Mutations in a minibinder against Glycosyl hydrolases 36

The target was Glycosyl hydrolases 36 from Mesangiospermae, possibly a single domain of it.

Target sequence: MAYPECYKPVSGFVSPNDVEWEQKALTAKFRGTNQFAVYLSKSNELYLLISKERIDIILQPSSFEIFTFSPVYNLTPTLKFASIGLENMFNSGGAIESLEYIKSNEGVACVKIMIKGTGKFLAYSSEKPKEVNLNEKKVELLEWAGNGRLGFDIPWVGGKLSDVLIMF

Starting minibinder: GSSFSSTEDVENFLAKIDPGKFKELDLSNPEDAKIAIELLSILLGISKEEAAKFLESRFNDEDSDTQIYVRMKGPDGSVFIARIVR

Structure prediction before any mutation:
């Protein structure tokens, strides 16, 4: 059953530019940011990439990785945001039904998200939100890391949509 | 639906549908969507309904240029890539 040569690590690169056909998917809407958040679902890692940067990865034989490339929006001169979605927690499901960026005034921004289902919502954010409201209640366990990883749990609410408001 | 939880099963599945090493799947095409859902169901060991919700959680805005790449490596070191778009 052992296949030593087939089980050796093989390094590889993934970036928006390493696969030249990825550039064809970039729209003029996102060229101003020139950045992507990339989430690796199996590794549970999040990176902020410029379109020509690369991620060095090593795939073991008989393994896989799922990369989500999400365009980064500049909500304010200092605030970058990219929605990833719900973390892959096997046997959980959910859908982001809508996402709206609100630039309500100078230096203040909000992200409004309608989510169906349950799981951990993940995003890249260059700044820590001042507050996150889930169904008009403040999220008490807000995860934010200096590398910009933002996360919080979406509880099961009986098949109804969860209304998320991220305030900066 | 049935699902397979090994990379070998995924390689066999892709070989039946697209014997090449790269597959582009457009979710607006019903046949591509079925393939994408089946692939993720096999890889993640989840139901097809849950795989569909996984995809919906990534493609959350009609204006979004989100893309998903699934990179797989077989036991012999061969690499398969599926690119999923909407």
């Amino acid at each position: 059953m052992a296949y030593p040569e087939c089980y050796k690590p093989v390094s590889g690169f993934v970036s928006p530019n390493d696969v030249e056909w990825e550039q064809k998917a970039l729209t003029a809407k996102f060229r101003g940011t020139n950045q992507f958040a990339v989430y690796l679902s199996k590794s549970n890692e999040l990176y902020l990439l410029i379109s020509k940067e690369r991620i060095d990865i090593i795939l073991q034989p008989s393994s896989f990785e799922i990369f989500t490339f999400s365009p980064v929006y500049n909500l304010t001169p200092t605030l970058k945001f990219a929605s990833i979605g719900l973390e892959n927690m096997f046997n959980s499901g959910g859908a982001i039904e809508s996402l709206e960026y609100i630039k309500s005034n100078e230096g203040v921004a909000c992200v409004k998200i309608m989510i169906k289902g349950t799981g951990k919502f993940l995003a890249y954010s260059s700044e820590k939100p001042k507050e996150v409201n889930l169904n008009e209640k403040k999220v008490e366990l807000l995860e934010w890391a200096g590398n910009g990883r933002l996360g919080f749990d979406i509880p099961w609410v009986g098949g109804k949509l969860s209304d998320v408001l991220i305030m900066f | 639906g049935s699902s397979f939880s090994s990379t070998e099963d995924v390689e066999n599945f892709l070989a039946k549908i697209d014997p090449g090493k790269f597959k582009e799947l457009d979710l607006s095409n019903p046949e591509d969507a079925k393939i994408a859902i089946e692939l993720l169901s096999i890889l993640l060991g989840i139901s097809k309904e849950e795989a569909a919700k996984f995809l919906e959680s990534r493609f959350n805005d009609e204006d979004s240029d989100t893309q998903i790449y699934v990179r797989m490596k077989g036991p012999d070191g061969s690499v398969f890539i599926a690119r999923i778009v909407r």

All structures were computer models, and the effects on binding were predicted from them rather than measured.

The first variant carried E50Q, and its predicted affinity turned out about the same as that of the starting design. In the binder's third helix, the glutamate had made no steady contact with the target. The glutamine, whose amide can donate a hydrogen bond, bonded to the backbone of target F90, and the pose shifted, with binder S57 meeting target M89. These contacts brought no evident advantage, and E50 was retained.

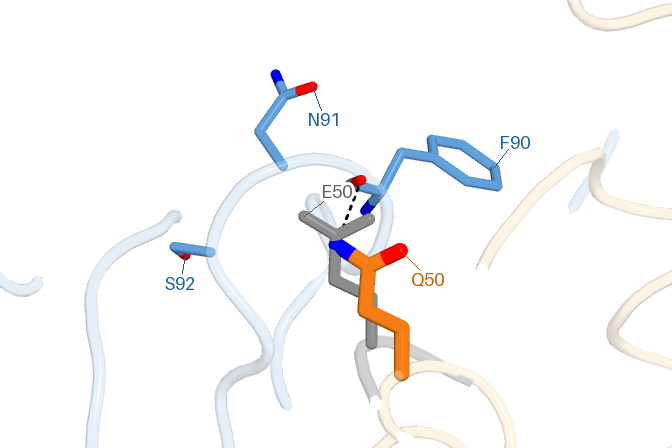
E50Q near target F90, N91 and S92, with the old side chain in gray, the new one in orange and target residues in blue. Here and below, any dashes link polar atoms that lie close in one sampled model; the discussion ignores those that don't recur across predictions.

Against the running best, R58Y with K73M was predicted to make a far poorer binder. R58, in the binder's third helix, had lain against target T68 and I84 and hydrogen-bonded to T68 and the L86 backbone. K73, in its second strand, had touched target V10, L59 and P61. The variant could not be placed reliably, so neither mutation could be singled out, and both were dropped.

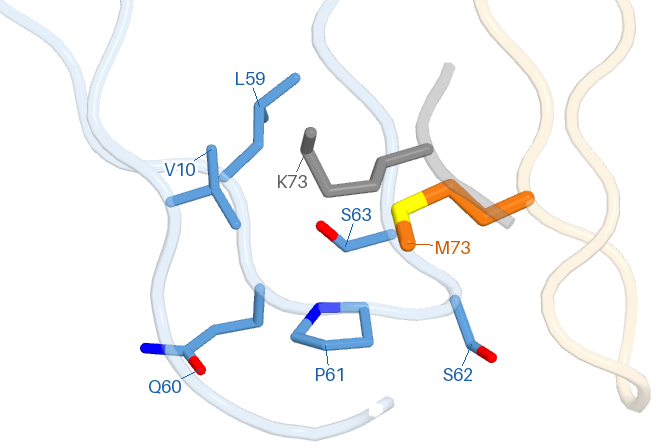
K73M overlaid on the earlier pose, with target V10, L59 and P61.

The computed binding call for R71L was a gain. In the binder's second strand, the arginine had rested on target L59 and paired its backbone with target E65. Leucine kept both contacts and added target F67, suggesting that this nonpolar patch suited a hydrocarbon side chain better than a charged one. The pose also shifted, bringing binder E62 against target L99, and binder D63 and D65 against target P71. This variant became the running best.

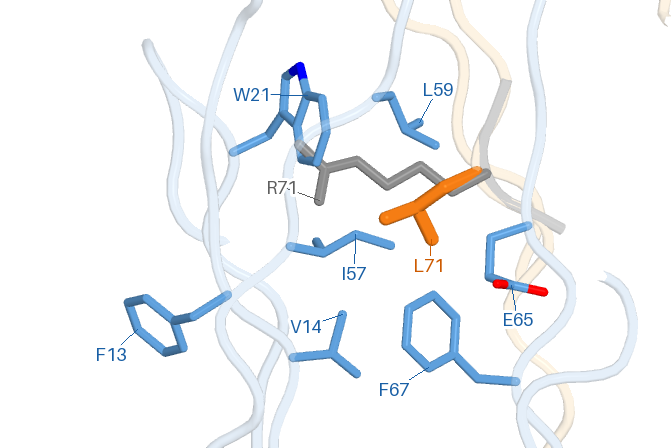
R71L among target W21, I57, L59, E65 and F67.

According to the model, E62D probably did little to affinity. The glutamate, in a binder loop, had touched target L99 and Y101 and made a backbone hydrogen bond to target Y73. The shorter aspartate held no steady contact, which implied that those interactions contributed little. The mutation was not kept.

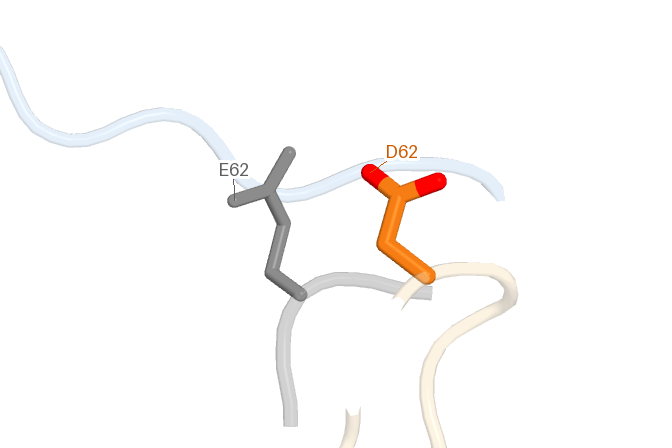
E62D, with the old binder overlaid on the new pose and no target residue close enough to draw.

Predicted affinity following S57Y and V70N turned out far lower. S57, in the binder's third helix, had sat against target G85 and L86 and bonded to the L86 backbone, while V70, in its second strand, had touched target I66. No dependable pose emerged. Tyrosine may have been too bulky so near the target backbone, or asparagine too polar beside an isoleucine, but the two effects were not separated. Both mutations were discarded.

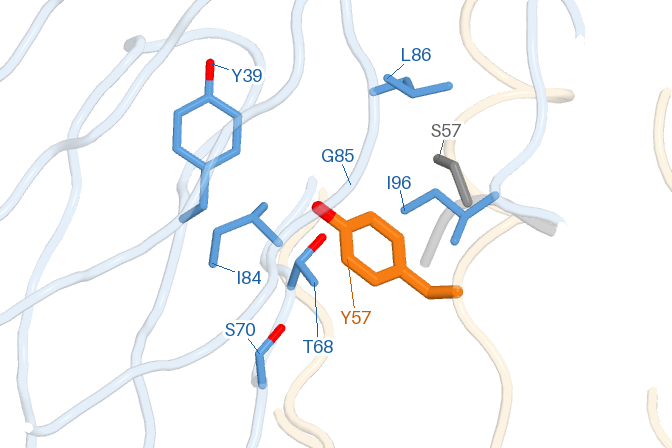
S57Y overlaid on the earlier pose, with target I84, G85, L86 and I96.

Compared with the running best, R58S was predicted to give a poorer binder. Serine lost the arginine's hydrogen bonds to target T68 and the L86 backbone, along with its packing against T68 and I84. Its helix neighbors E56 and S57 also lost their packing against target A95 and L86, respectively. Arginine's long stem and hydrogen-bonding tip therefore seemed to anchor this part of the helix, and R58 stayed.

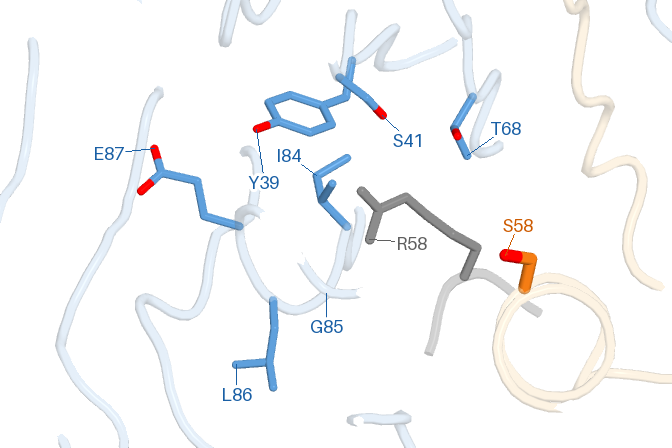
R58S beside target T68, I84 and L86.

For V79I with R83Y, the modelled binding call was a large loss. Both positions lay in the binder's third strand, where V79 had made no steady contact and R83 had only grazed target K29. The model found no convincing placement for the variant, and such sparse contacts did not explain why. Neither mutation was carried forward.

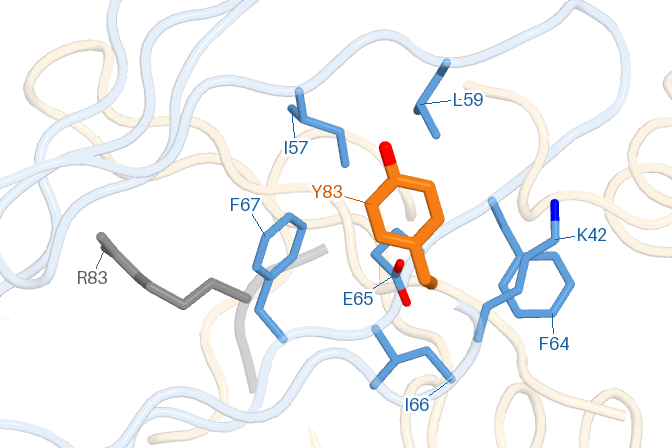
R83Y overlaid on the earlier pose, with target F64, E65, I66 and F67.

The model indicated that K73H probably left affinity about where it was. Like lysine, histidine at this second-strand position lay against target L59 and P61, bonded to the L59 backbone, and paired its own backbone with target S62 and S63. It also touched target Q60. The ring appeared to be an adequate substitute but no improvement, so K73 remained.

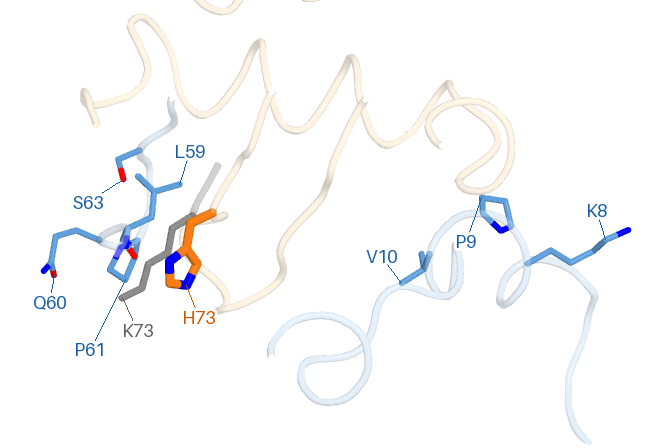
K73H beside target L59, Q60, P61 and S63.

Following E56D and Q67N, computed affinity came out essentially unchanged. Each mutation shortened a side chain by one carbon. In the binder's third helix, D56 only brushed target A95, against which E56 had packed. In the second strand, N67 preserved the backbone pairing with target F69, a bond that does not directly involve the side chain. The running best stood.

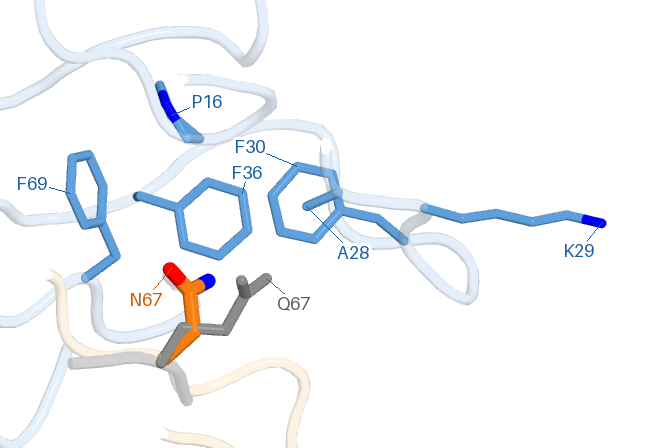
Q67N near target K29, F30, F36 and F69.

Set against the running best, L44I with I68K was expected to bind far more weakly. L44, in the binder's second helix, had rested on target I66, and I68, in its second strand, had lightly touched target I66, F67 and T68. The variant had no trustworthy pose. A charge in a nonpolar position, or a beta-branched residue in the helix, might have disturbed the binder, but neither mutation was tested alone. Both were rejected.

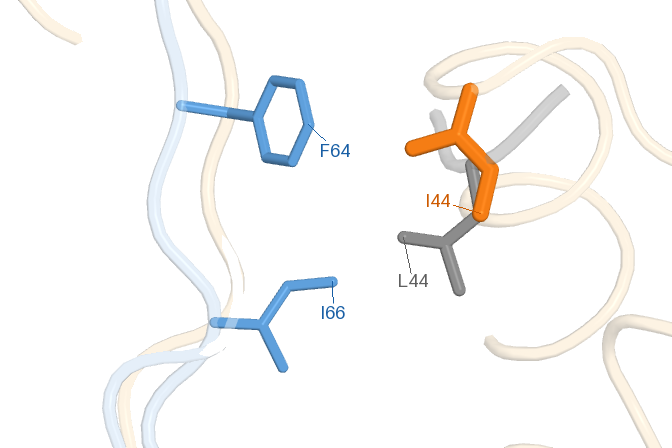
L44I overlaid on the earlier pose, with target F64 and I66.

The predicted call for L71M was no appreciable change in binding. Methionine kept the contact with target L59 and the backbone pairing with E65, while exchanging target F67 for W21, L26 and I57. The patch seemed to accept either nonpolar side chain, consistent with the earlier gain on replacing arginine. The binder kept L71.

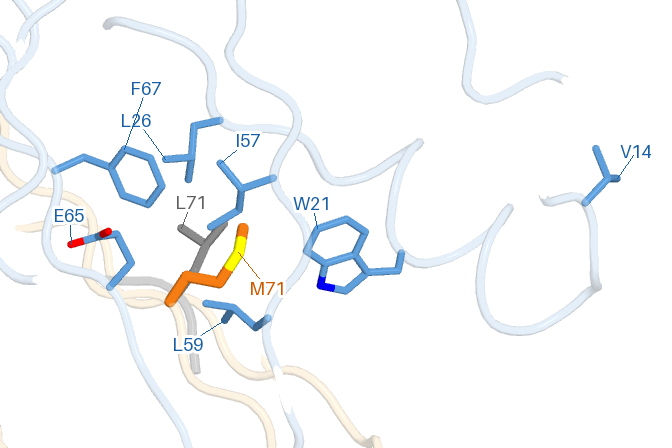
L71M among target W21, L26, I57, L59 and F67.

Per the model, S57D together with M72Y probably boosted affinity. In the binder's third helix, aspartate kept serine's contacts with target G85 and L86, and added packing against A95 and a hydrogen bond to the I96 backbone. In the second strand, methionine had only skimmed the target, whereas tyrosine lay against target S62, S63 and F64. A carboxylate readily accepts bonds from backbone amides, and an aromatic ring offers a broad packing face, so either or both could have helped. Binder I81 also met target V19 and W21, while the binder's loop lost its contacts with target L99 and P71. The pair joined R71L in the running best.

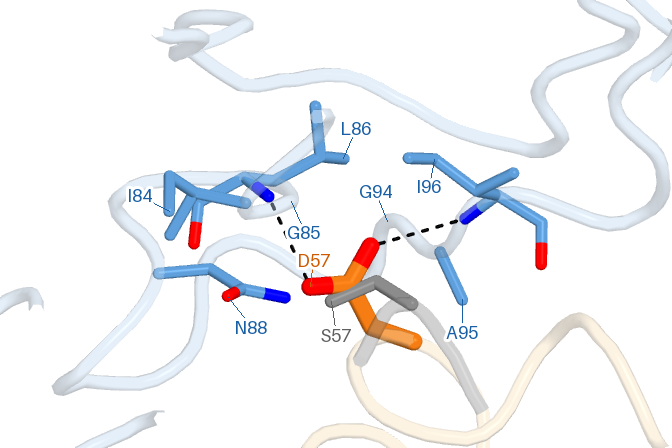
S57D beside target G85, L86, A95 and I96.

With R83Y alone, predicted affinity turned out far lower. In the running best, this third-strand arginine lay against target L26 and A28, but the tyrosine variant could not be positioned with confidence. The mutation may thus also have accounted for the loss when it was paired with V79I. Since R83 had hardly touched the target then, lost packing was at most a partial explanation. R83 was retained.

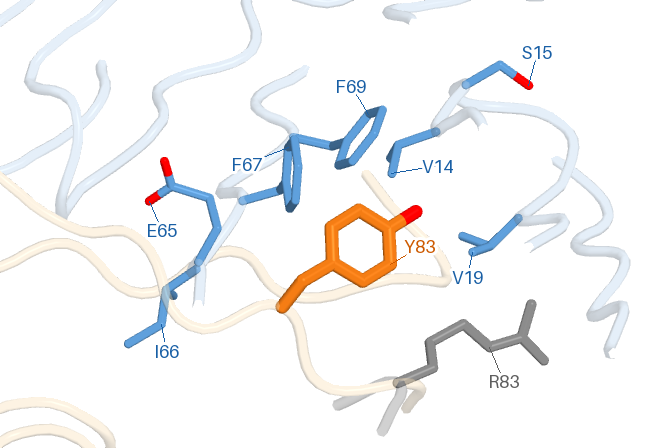
R83Y overlaid on the earlier pose, with target V14, V19, F67 and F69.

Relative to the running best, K73L was predicted to leave binding much the same. Leucine gave up the contact with target V10 and the hydrogen bond to the L59 backbone, but kept the packing against target L59, Q60 and P61 and the backbone pairing with S62 and S63. As with histidine, packing and strand pairing seemed to matter more than lysine's charge. The mutation was not adopted.

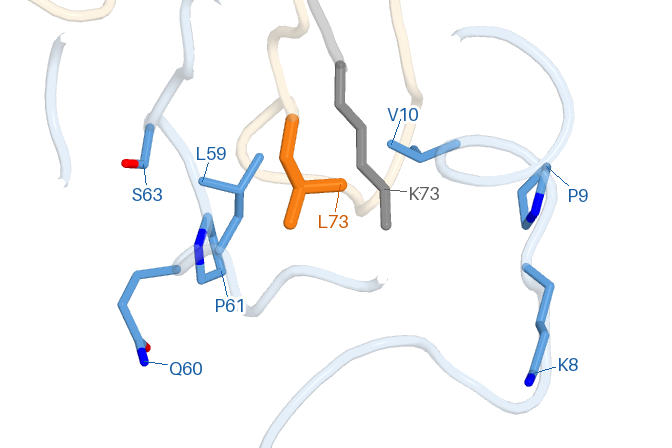
K73L beside target V10, L59, Q60 and P61.

The computed binding call for E56Y was little or no change. The glutamate, in the binder's third helix, had touched target A95 but sat near the like charge of target E97. Tyrosine removed both features and only brushed target I96. Relief of repulsion may have offset the lost packing, or neither mattered much. E56 stayed.

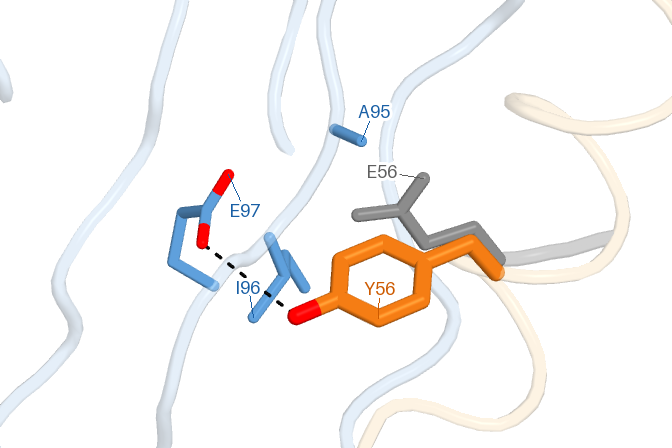
E56Y near target A95, I96 and E97.

By the model's estimate, R58M with I68S probably lowered affinity greatly, and no reliable pose was obtained. Methionine could not reproduce the helix arginine's hydrogen bonds to target T68 and L86, while serine removed nonpolar bulk from the binder's second strand near target I66. The loss agreed with the R58S result, but binder I68 had also been replaced in another unfavorable pair, so the cause remained unresolved. Neither mutation was kept.

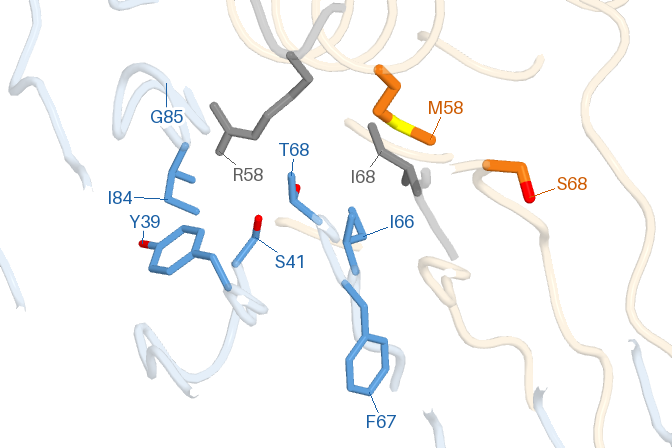
R58M and I68S overlaid on the earlier pose, with target I66, F67, T68 and I84.

The best design overall carried S57D, R71L and M72Y. It had a confidently modelled interface and was predicted to bind far better than the starting design.

Final sequence: GSSFSSTEDVENFLAKIDPGKFKELDLSNPEDAKIAIELLSILLGISKEEAAKFLEDRFNDEDSDTQIYVLYKGPDGSVFIARIVR

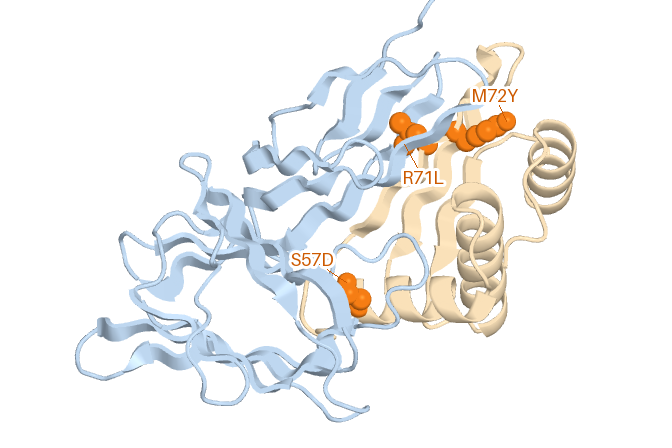
The final complex, with the target in pale blue, the binder in pale orange and the side chains that differ from the start as orange spheres.

Taken together, the predictions favored a binder whose second strand paired, through the backbone at positions 67, 69, 71 and 73, with the target strand from S62 to F69. Along it, they favored leucine or methionine at binder position 71, facing the nonpolar patch around target W21, I57, L59 and F67, while position 73 accepted lysine, histidine or leucine. In the third helix they favored arginine at 58, bonded to target T68 and L86. Aspartate at 57, against the target backbone, and tyrosine at 72, against target F64, were favored as a pair.

The changes tried at binder positions 50, 56, 62 and 67 made little predicted difference. The clearest things to avoid were serine at 58 and tyrosine at 83. The predictions also argued against tyrosine at 57 and polar replacements for binder I68 or V70, although that evidence came only from paired mutations.